# A nanobody against ribonuclease VapC

The target is ribonuclease VapC from Pseudomonadota: MNWLLDSNILIDYLNGIGPAADVIGKAEATSISRVTWIEVLVGAESPEQTKSLSAWLARFTIIEIDAAIAERAIELRRSRRLRLPDLLIWASAQVHGLILVSRNTRDFPADQPGIHVPYRIRRS

The starting nanobody, numbered sequentially like the target, is: DVQLVESGGGLVQAGGSLRVSCAASGRTFGLSGVGWFRQAPGKEREFVAAIFLFADNTYYADSVKGRFTISRDSAKNTVYLQMNSLKPEDTAVYYCAARGLSNAGYFYRDDGYDYWGQGTQVTVSS

The predicted pose of the binder on its target:
Amino acid sequence: MNWLLDSNILIDYLNGIGPAADVIGKAEATSISRVTWIEVLVGAESPEQTKSLSAWLARFTIIEIDAAIAERAIELRRSRRLRLPDLLIWASAQVHGLILVSRNTRDFPADQPGIHVPYRIRRS
Amino acid sequence: DVQLVESGGGLVQAGGSLRVSCAASGRTFGLSGVGWFRQAPGKEREFVAAIFLFADNTYYADSVKGRFTISRDSAKNTVYLQMNSLKPEDTAVYYCAARGLSNAGYFYRDDGYDYWGQGTQVTVSS
Repeated sequence: MNWLLDSNILIDYLNGIGPAADVIGKAEATSISRVTWIEVLVGAESPEQTKSLSAWLARFTIIEIDAAIAERAIELRRSRRLRLPDLLIWASAQVHGLILVSRNTRDFPADQPGIHVPYRIRRS
Repeated sequence: DVQLVESGGGLVQAGGSLRVSCAASGRTFGLSGVGWFRQAPGKEREFVAAIFLFADNTYYADSVKGRFTISRDSAKNTVYLQMNSLKPEDTAVYYCAARGLSNAGYFYRDDGYDYWGQGTQVTVSS
């Protein structure tokens, strides 16, 4: 199954969240949006860390934002109250026929087609 | 290609404090986390604390929560374990361990780490 990982899965992995490591360790063919690439790299503290994280991110297929994705994100905006980065990530998954993997059910409801919630982090 | 050297161990009275350090050298920019483990004579090595380097997220074994603090100084490639309110049962060799970005193992297990130091002795006397 071809997955597109939301940013929170990668950030959880980088923060030592065990279920995120299971997700990434089991995935054979996974993609991320260029938006996710940006969101991970803005967390880097130095040019050296940026280089190391970039090299690690190269293990994923990176999906660029093209006109088809942009148009789909505009359509999603009409029916969803989401921030632009989330719209672009979801649109990327839809245009490429990928399963969007995210732990955040507020932004990406588990009952929607093409969404997979692999774990939850309890807050309450 | 990563080398870890622990330092700062020694003898301390119960209730006292000690800070151990883990200096990393070599290809350190590809590391995702550093952990501390300890091994008392006749016992299995056990997890103590870990820090993940992306956002300094930290984890502790229940036996040390509230007494030990893990931190780092990225400029020195050094991770510290501040040990307060020390007890005789904290007596052990303390090992530093590091993991690369591609290691998907659990941070509380030995196999979650790719590189290990030689250890530093901490002895807590009554």

All structures and effects described here are computed, and none has been confirmed by experiment.

## The CDR3 loop

Carrying S102E, the binder is predicted to bind better than the starting design. Ser102, in CDR3, only grazes the target's Tyr13 and Trp56, whereas Glu102 forms a salt bridge with the target's Arg59. The longer, negatively charged side chain probably succeeds by reaching a positive partner that serine leaves unused. This variant becomes the incumbent, the best design so far and the one on which further substitutions are made.

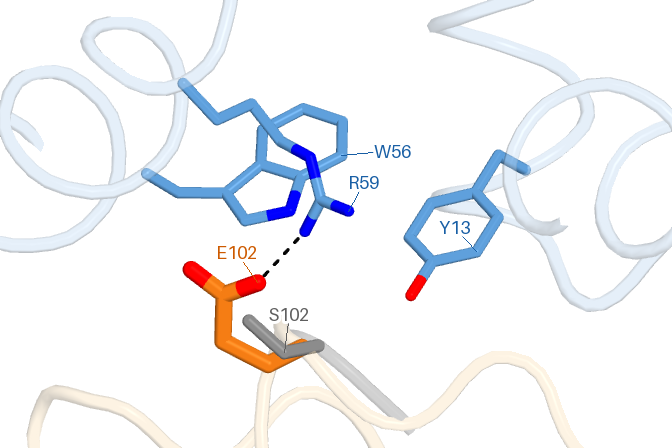
S102E beside the target's Tyr13, Trp56 and Arg59, with the old side chain in gray, the new one in orange and target residues in blue. Each close-up shows one of several predicted models, with close polar atoms joined by dashes; only those that persist from model to model count as bonds in the text.

## The aromatic residues of CDR2

Provided F52W and N103H are both present, the binder's predicted hold on the target loosens sharply. In the incumbent, Phe52 of CDR2 rests against the target's Asn15 and Gly16, and Asn103 of CDR3 makes a backbone hydrogen bond to the target's Tyr13. The variant cannot be placed reliably on the target, so there are no new contacts to compare. Both replacements are bulkier and might crowd the interface, but either could be responsible. Neither is kept.

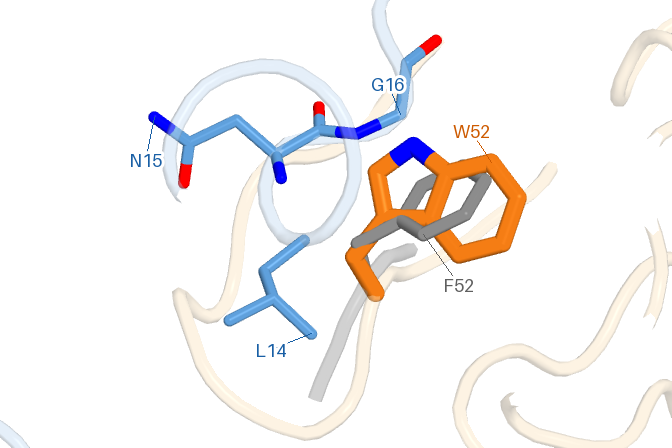
F52W with the target's Leu14, Asn15 and Gly16.

Following F54K and E102Y, the modelled complex shows severely impaired binding. Phe54 of CDR2 lies against the target's Leu14 and Leu53, a greasy surface that should poorly accommodate the charge of lysine. Tyrosine at binder position 102, meanwhile, cannot reproduce the salt bridge to Arg59. No dependable binding arrangement emerges to distinguish these two possible costs, and the incumbent stands.

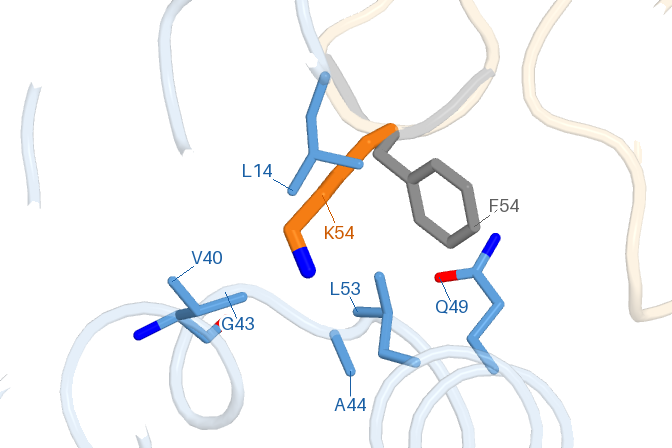
F54K, with the variant laid onto the earlier design's pose, near the target's Leu14, Val40, Gly43 and Leu53.

Where F54Q and Y106W are made, the binder's predicted affinity falls steeply. Glutamine puts a flexible, polar amide in place of the ring that meets the target's leucines. In CDR3, tryptophan replaces a tyrosine that lies against the target's Gly18 and Asp22 and hydrogen-bonds to the latter. The variant's position on the target is again uncertain. Loss of hydrophobic contact at position 54 would fit both this result and the lysine one, although neither change is tested alone. The pair is discarded.

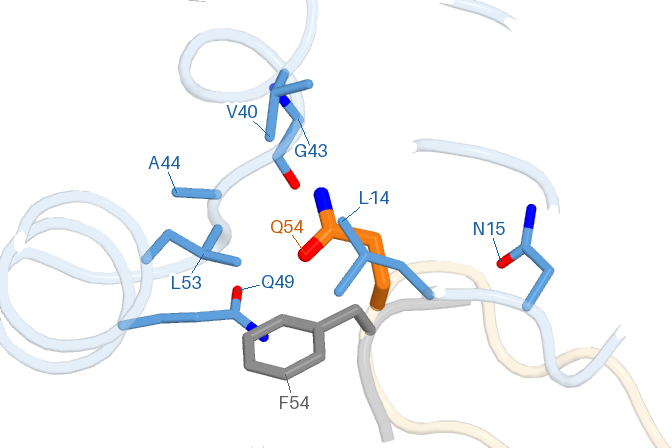
F54Q near the target's Leu14, Val40, Gly43 and Leu53.

In comparison to the incumbent, the binder carrying F52H shows a large loss of predicted affinity. Here a single substitution is enough to leave the complex without a well-defined arrangement. Histidine is flat and aromatic, but smaller and more polar than phenylalanine. The result suggests that the target's Asn15 and Gly16 need more than just any ring against them, and that its size or nonpolar face matters. Phe52 stays.

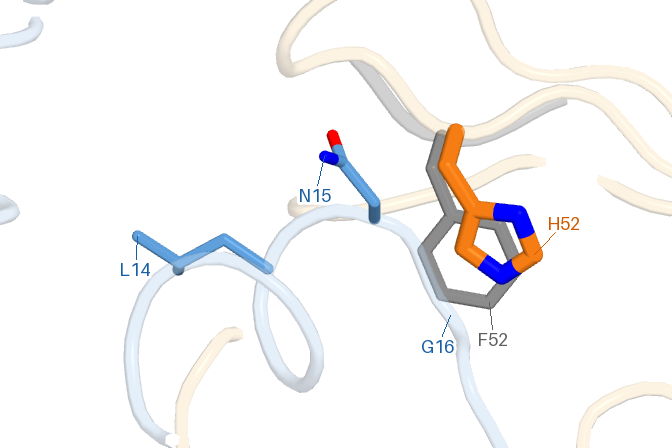
F52H with the target's Leu14, Asn15 and Gly16.

All told, the variant with F54Y and A104G is predicted to bind the target much more strongly. Tyr54 keeps the contacts of phenylalanine with the target's Leu14 and Leu53, also meets Ile11 and Gly43, and hydrogen-bonds to the backbone of Val40. Tyrosine plausibly suits this site because its ring covers the hydrophobic surface while its hydroxyl can satisfy a main-chain polar group. Binder residue 104, in CDR3, only skims the target's Tyr13 and Ala21 as either alanine or glycine.

The contacts therefore point toward Tyr54, but glycine could also help by freeing the loop, and the two effects are not separated. The gain comes despite some apparent costs. The binder's Asn57 loses its hydrogen bond to the Asn15 backbone, its Tyr59 no longer rests on Gly16, and its Asp56 comes close to the like charge of the target's Glu45. Both substitutions enter the incumbent.

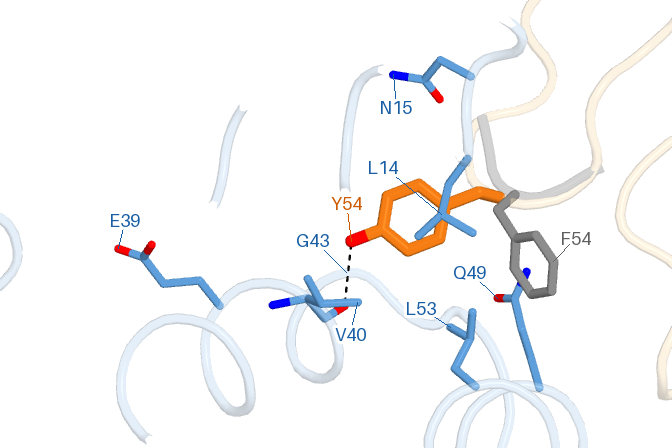
F54Y among the target's Leu14, Val40, Gly43 and Leu53.

## CDR2 and CDR3 around target residues 11 to 19

Carrying A55N and F107P, the binder improves on the incumbent in predicted binding. Neither position makes much contact. In CDR2, Ala55 brushes the target's Asn15, and Asn55 brushes Ile11 as well. In CDR3, residue 107 stays at the fringe of the target's Gly16 before and after. Elsewhere, the binder's Asn57 regains its hydrogen bond to the Asn15 backbone, while its Asn103 loses the backbone bond to Tyr13. These contacts do not clearly explain the gain, which may come from altered loop shape, since proline restricts the backbone. The pair is carried forward.

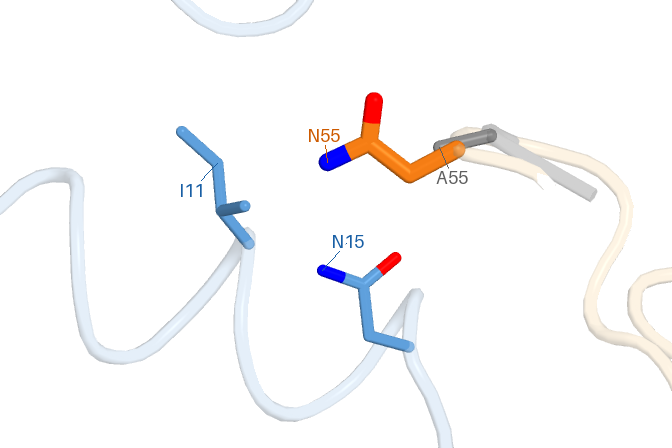
A55N beside the target's Ile11 and Asn15.

Provided F52W and Y106F are both present, the binder's hold is expected to weaken greatly. Trp52 covers the target's Asn15 and Gly16 as phenylalanine does, and extends to Leu14. Phe106 retains the contact of tyrosine with the target's Gly18 but not that with Pro19, and the binder's Leu101 comes away from the target's Leu53. The larger ring at position 52 may unsettle neighboring packing, so that added contact in one place costs contact in others. Both variants containing Trp52 fare badly, but each has a second substitution that could be to blame. The incumbent is retained.

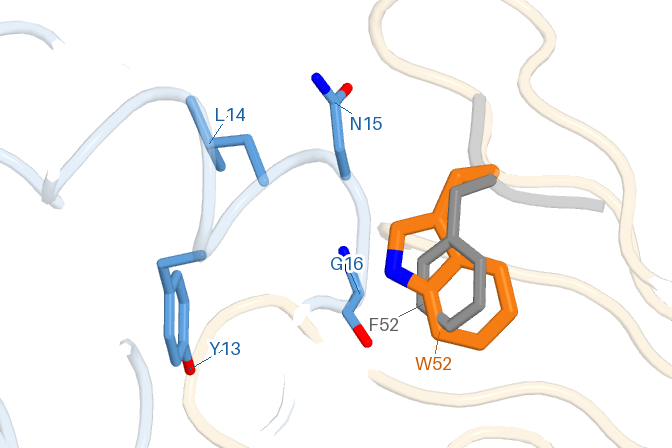
F52W against the target's Tyr13, Leu14, Asn15 and Gly16.

Following Y54S, the complex shows a large drop in computed binding. Serine has a hydroxyl, but lacks the ring that meets the target's Ile11, Leu14, Gly43 and Leu53, and is probably too short to reach the Val40 backbone. The binder shifts to a different pose, in which Ser54 merely grazes the target's Ile17 and its C-terminal residues Ile121 to Ser124. This single substitution supports the view that a large ring at position 54 anchors the binder. Tyr54 remains.

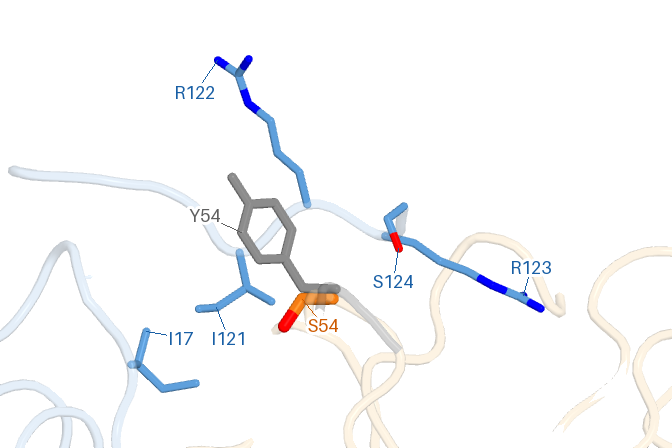
Y54S, with the old binder laid onto the new pose, near the target's Ile17 and residues Ile121 to Ser124.

## CDR1 and the neighboring loops

Where F29Y is made, predicted affinity is essentially preserved. Residue 29, in CDR1, makes a backbone hydrogen bond to the target's Ser52 with either side chain. A main-chain bond has no need of the added hydroxyl, which finds no steady partner, and that probably explains the indifference. The substitution is not adopted.

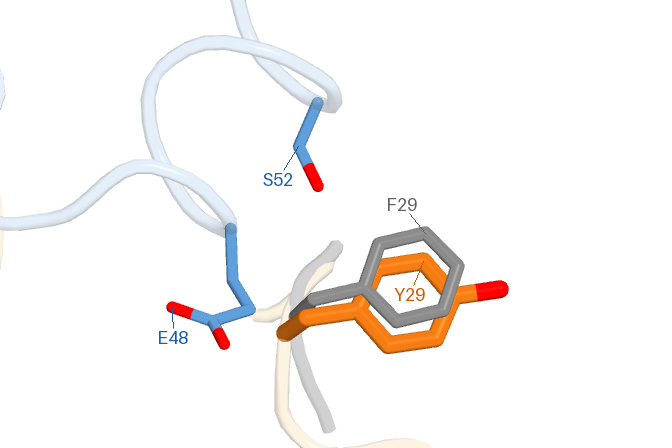
F29Y near the target's Glu48 and Ser52.

In comparison to the incumbent, the binder carrying N55D shows no real change in predicted affinity. Asn55 has only glancing contact with the target's Ile11 and Asn15, whereas Asp55 settles against Asn15 and hydrogen-bonds to it. The cost of drawing a charged group partly out of water may cancel the value of that bond. Asn55 is kept.

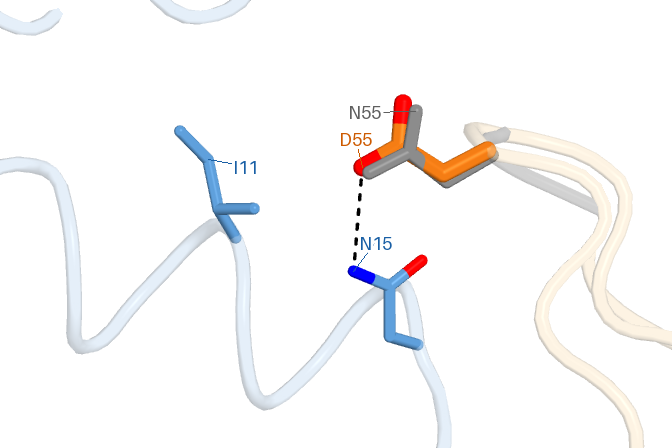
N55D beside the target's Ile11 and Asn15.

All told, the S32F variant is predicted to bind the target about as well as the incumbent. Ser32, in CDR1, scarcely reaches the target's Leu14, while Phe32 lies against its Gln49 and Leu53. A ring beside a leucine looks chemically favorable, and the contacts do not reveal why it brings no benefit. The incumbent is unchanged.

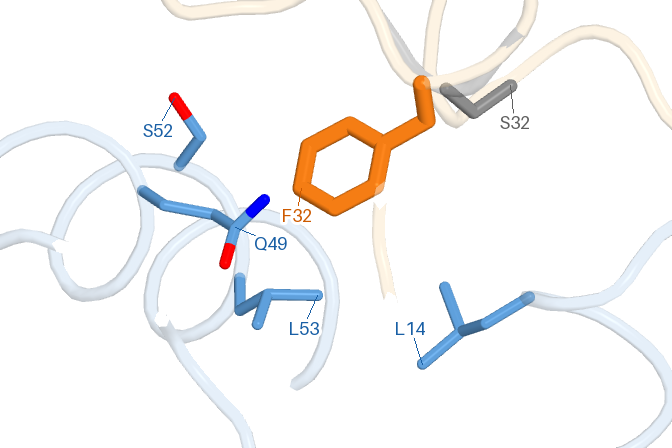
S32F among the target's Leu14, Gln49, Ser52 and Leu53.

Carrying S32N and Y108D, the binder is roughly level with the incumbent in modelled binding. Asn32 turns the faint contact of serine into a hydrogen bond with the backbone of the target's Leu14. Residue 108, in CDR3, has no consistent contact with the target as tyrosine or aspartate. Unless the two effects offset each other, the new bond is worth little, perhaps because it replaces one to water. Neither substitution is taken up.

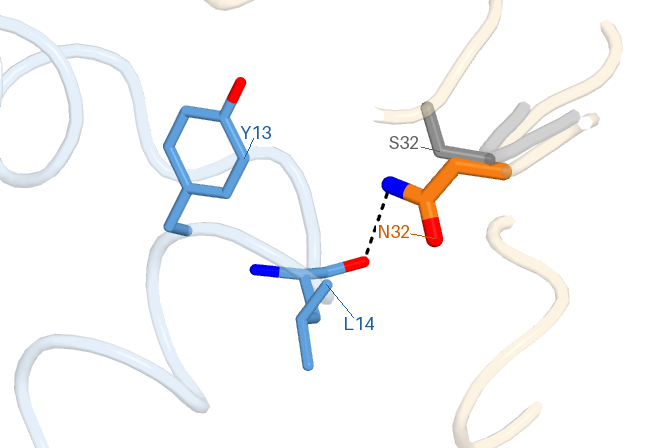
S32N beside the target's Tyr13 and Leu14.

Provided F29Q and F52N are both present, the binder's predicted grip loosens drastically. In the incumbent, Phe29 bonds through the backbone to the target's Ser52, and Phe52 covers the target's Asn15 and Gly16. With both rings replaced by amides, no trustworthy placement of the binder is found. Asn52 is the likelier cause, since a smaller, more polar residue there is damaging by itself in F52H, but Gln29 may contribute. Both phenylalanines stay.

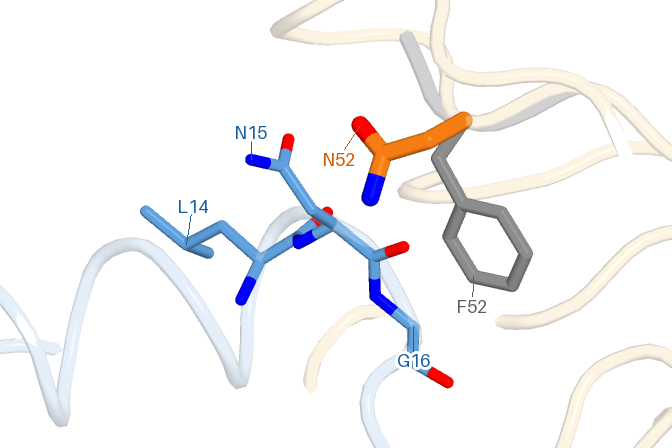
F52N, with the variant laid onto the earlier design's pose, near the target's Leu14, Asn15 and Gly16.

Following N103V, the complex shows practically unchanged binding in the prediction. Asn103, which no longer has its backbone bond in this incumbent, makes only slight contact with the target's Tyr13, and valine does the same. The position appears peripheral enough to accept either a polar or a nonpolar side chain of modest size. Asn103 is retained.

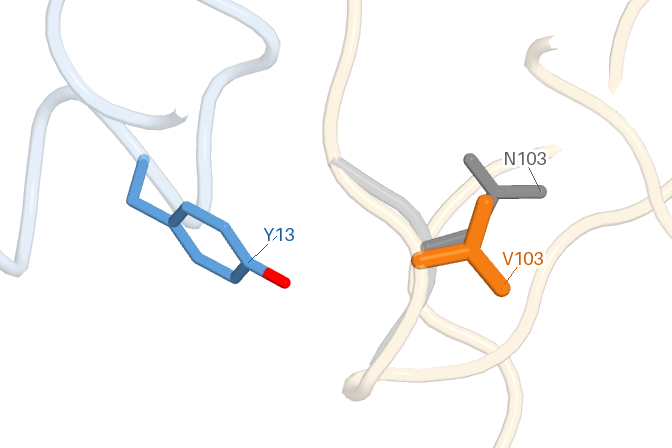
N103V beside the target's Tyr13.

## The complex as a whole

The best design combines F54Y, A55N, S102E, A104G and F107P. It is predicted to bind far better than the starting nanobody, and its interface is modelled with confidence.

Its sequence is: DVQLVESGGGLVQAGGSLRVSCAASGRTFGLSGVGWFRQAPGKEREFVAAIFLYNDNTYYADSVKGRFTISRDSAKNTVYLQMNSLKPEDTAVYYCAARGLENGGYPYRDDGYDYWGQGTQVTVSS

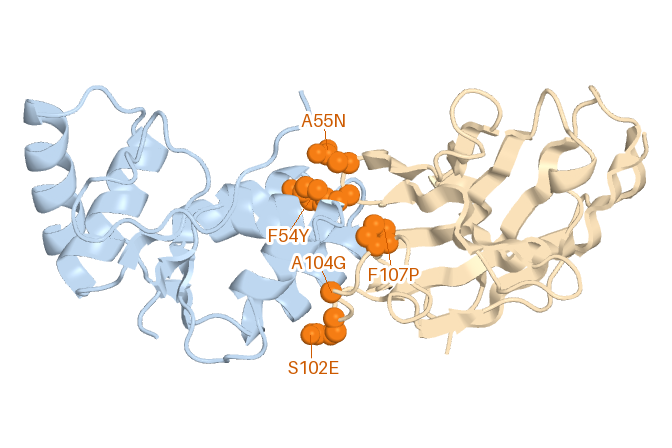
The whole final complex, with the target in pale blue, the binder in pale orange and the side chains that differ from the start as orange spheres.

## What VapC asks of a binder

The predictions favor an interface built on the aromatic residues of CDR2. Binder position 54 calls for a large ring against the target's Ile11, Leu14, Gly43 and Leu53, and tyrosine there also bonds to the Val40 backbone. Position 52 does best with phenylalanine over the target's Asn15 and Gly16. Nearby, the binder's Asn57 and Tyr59 hydrogen-bond to the backbone of the same target loop region.

In CDR3, the predictions favor glutamate at position 102, paired with the target's Arg59. Leu101 rests on the target's Ser52, Leu53 and Trp56, and Tyr106 on its Gly18 and Pro19, while the framework's Arg72 forms a salt bridge with the target's Glu45. Leu101 and Arg72 are never varied, so their importance is inferred from contacts alone. Asn55, Gly104 and Pro107 arrive in favorable pairs, without individual proof of benefit.

The changes to avoid, by these predictions, are those that take away the ring at position 54 or replace Phe52. Every variant that alters Tyr106 also does poorly, though always alongside another substitution. Extra contacts at positions 32 and 55 bring no computed gain, so a new hydrogen bond or packing contact should not be assumed to make a better design.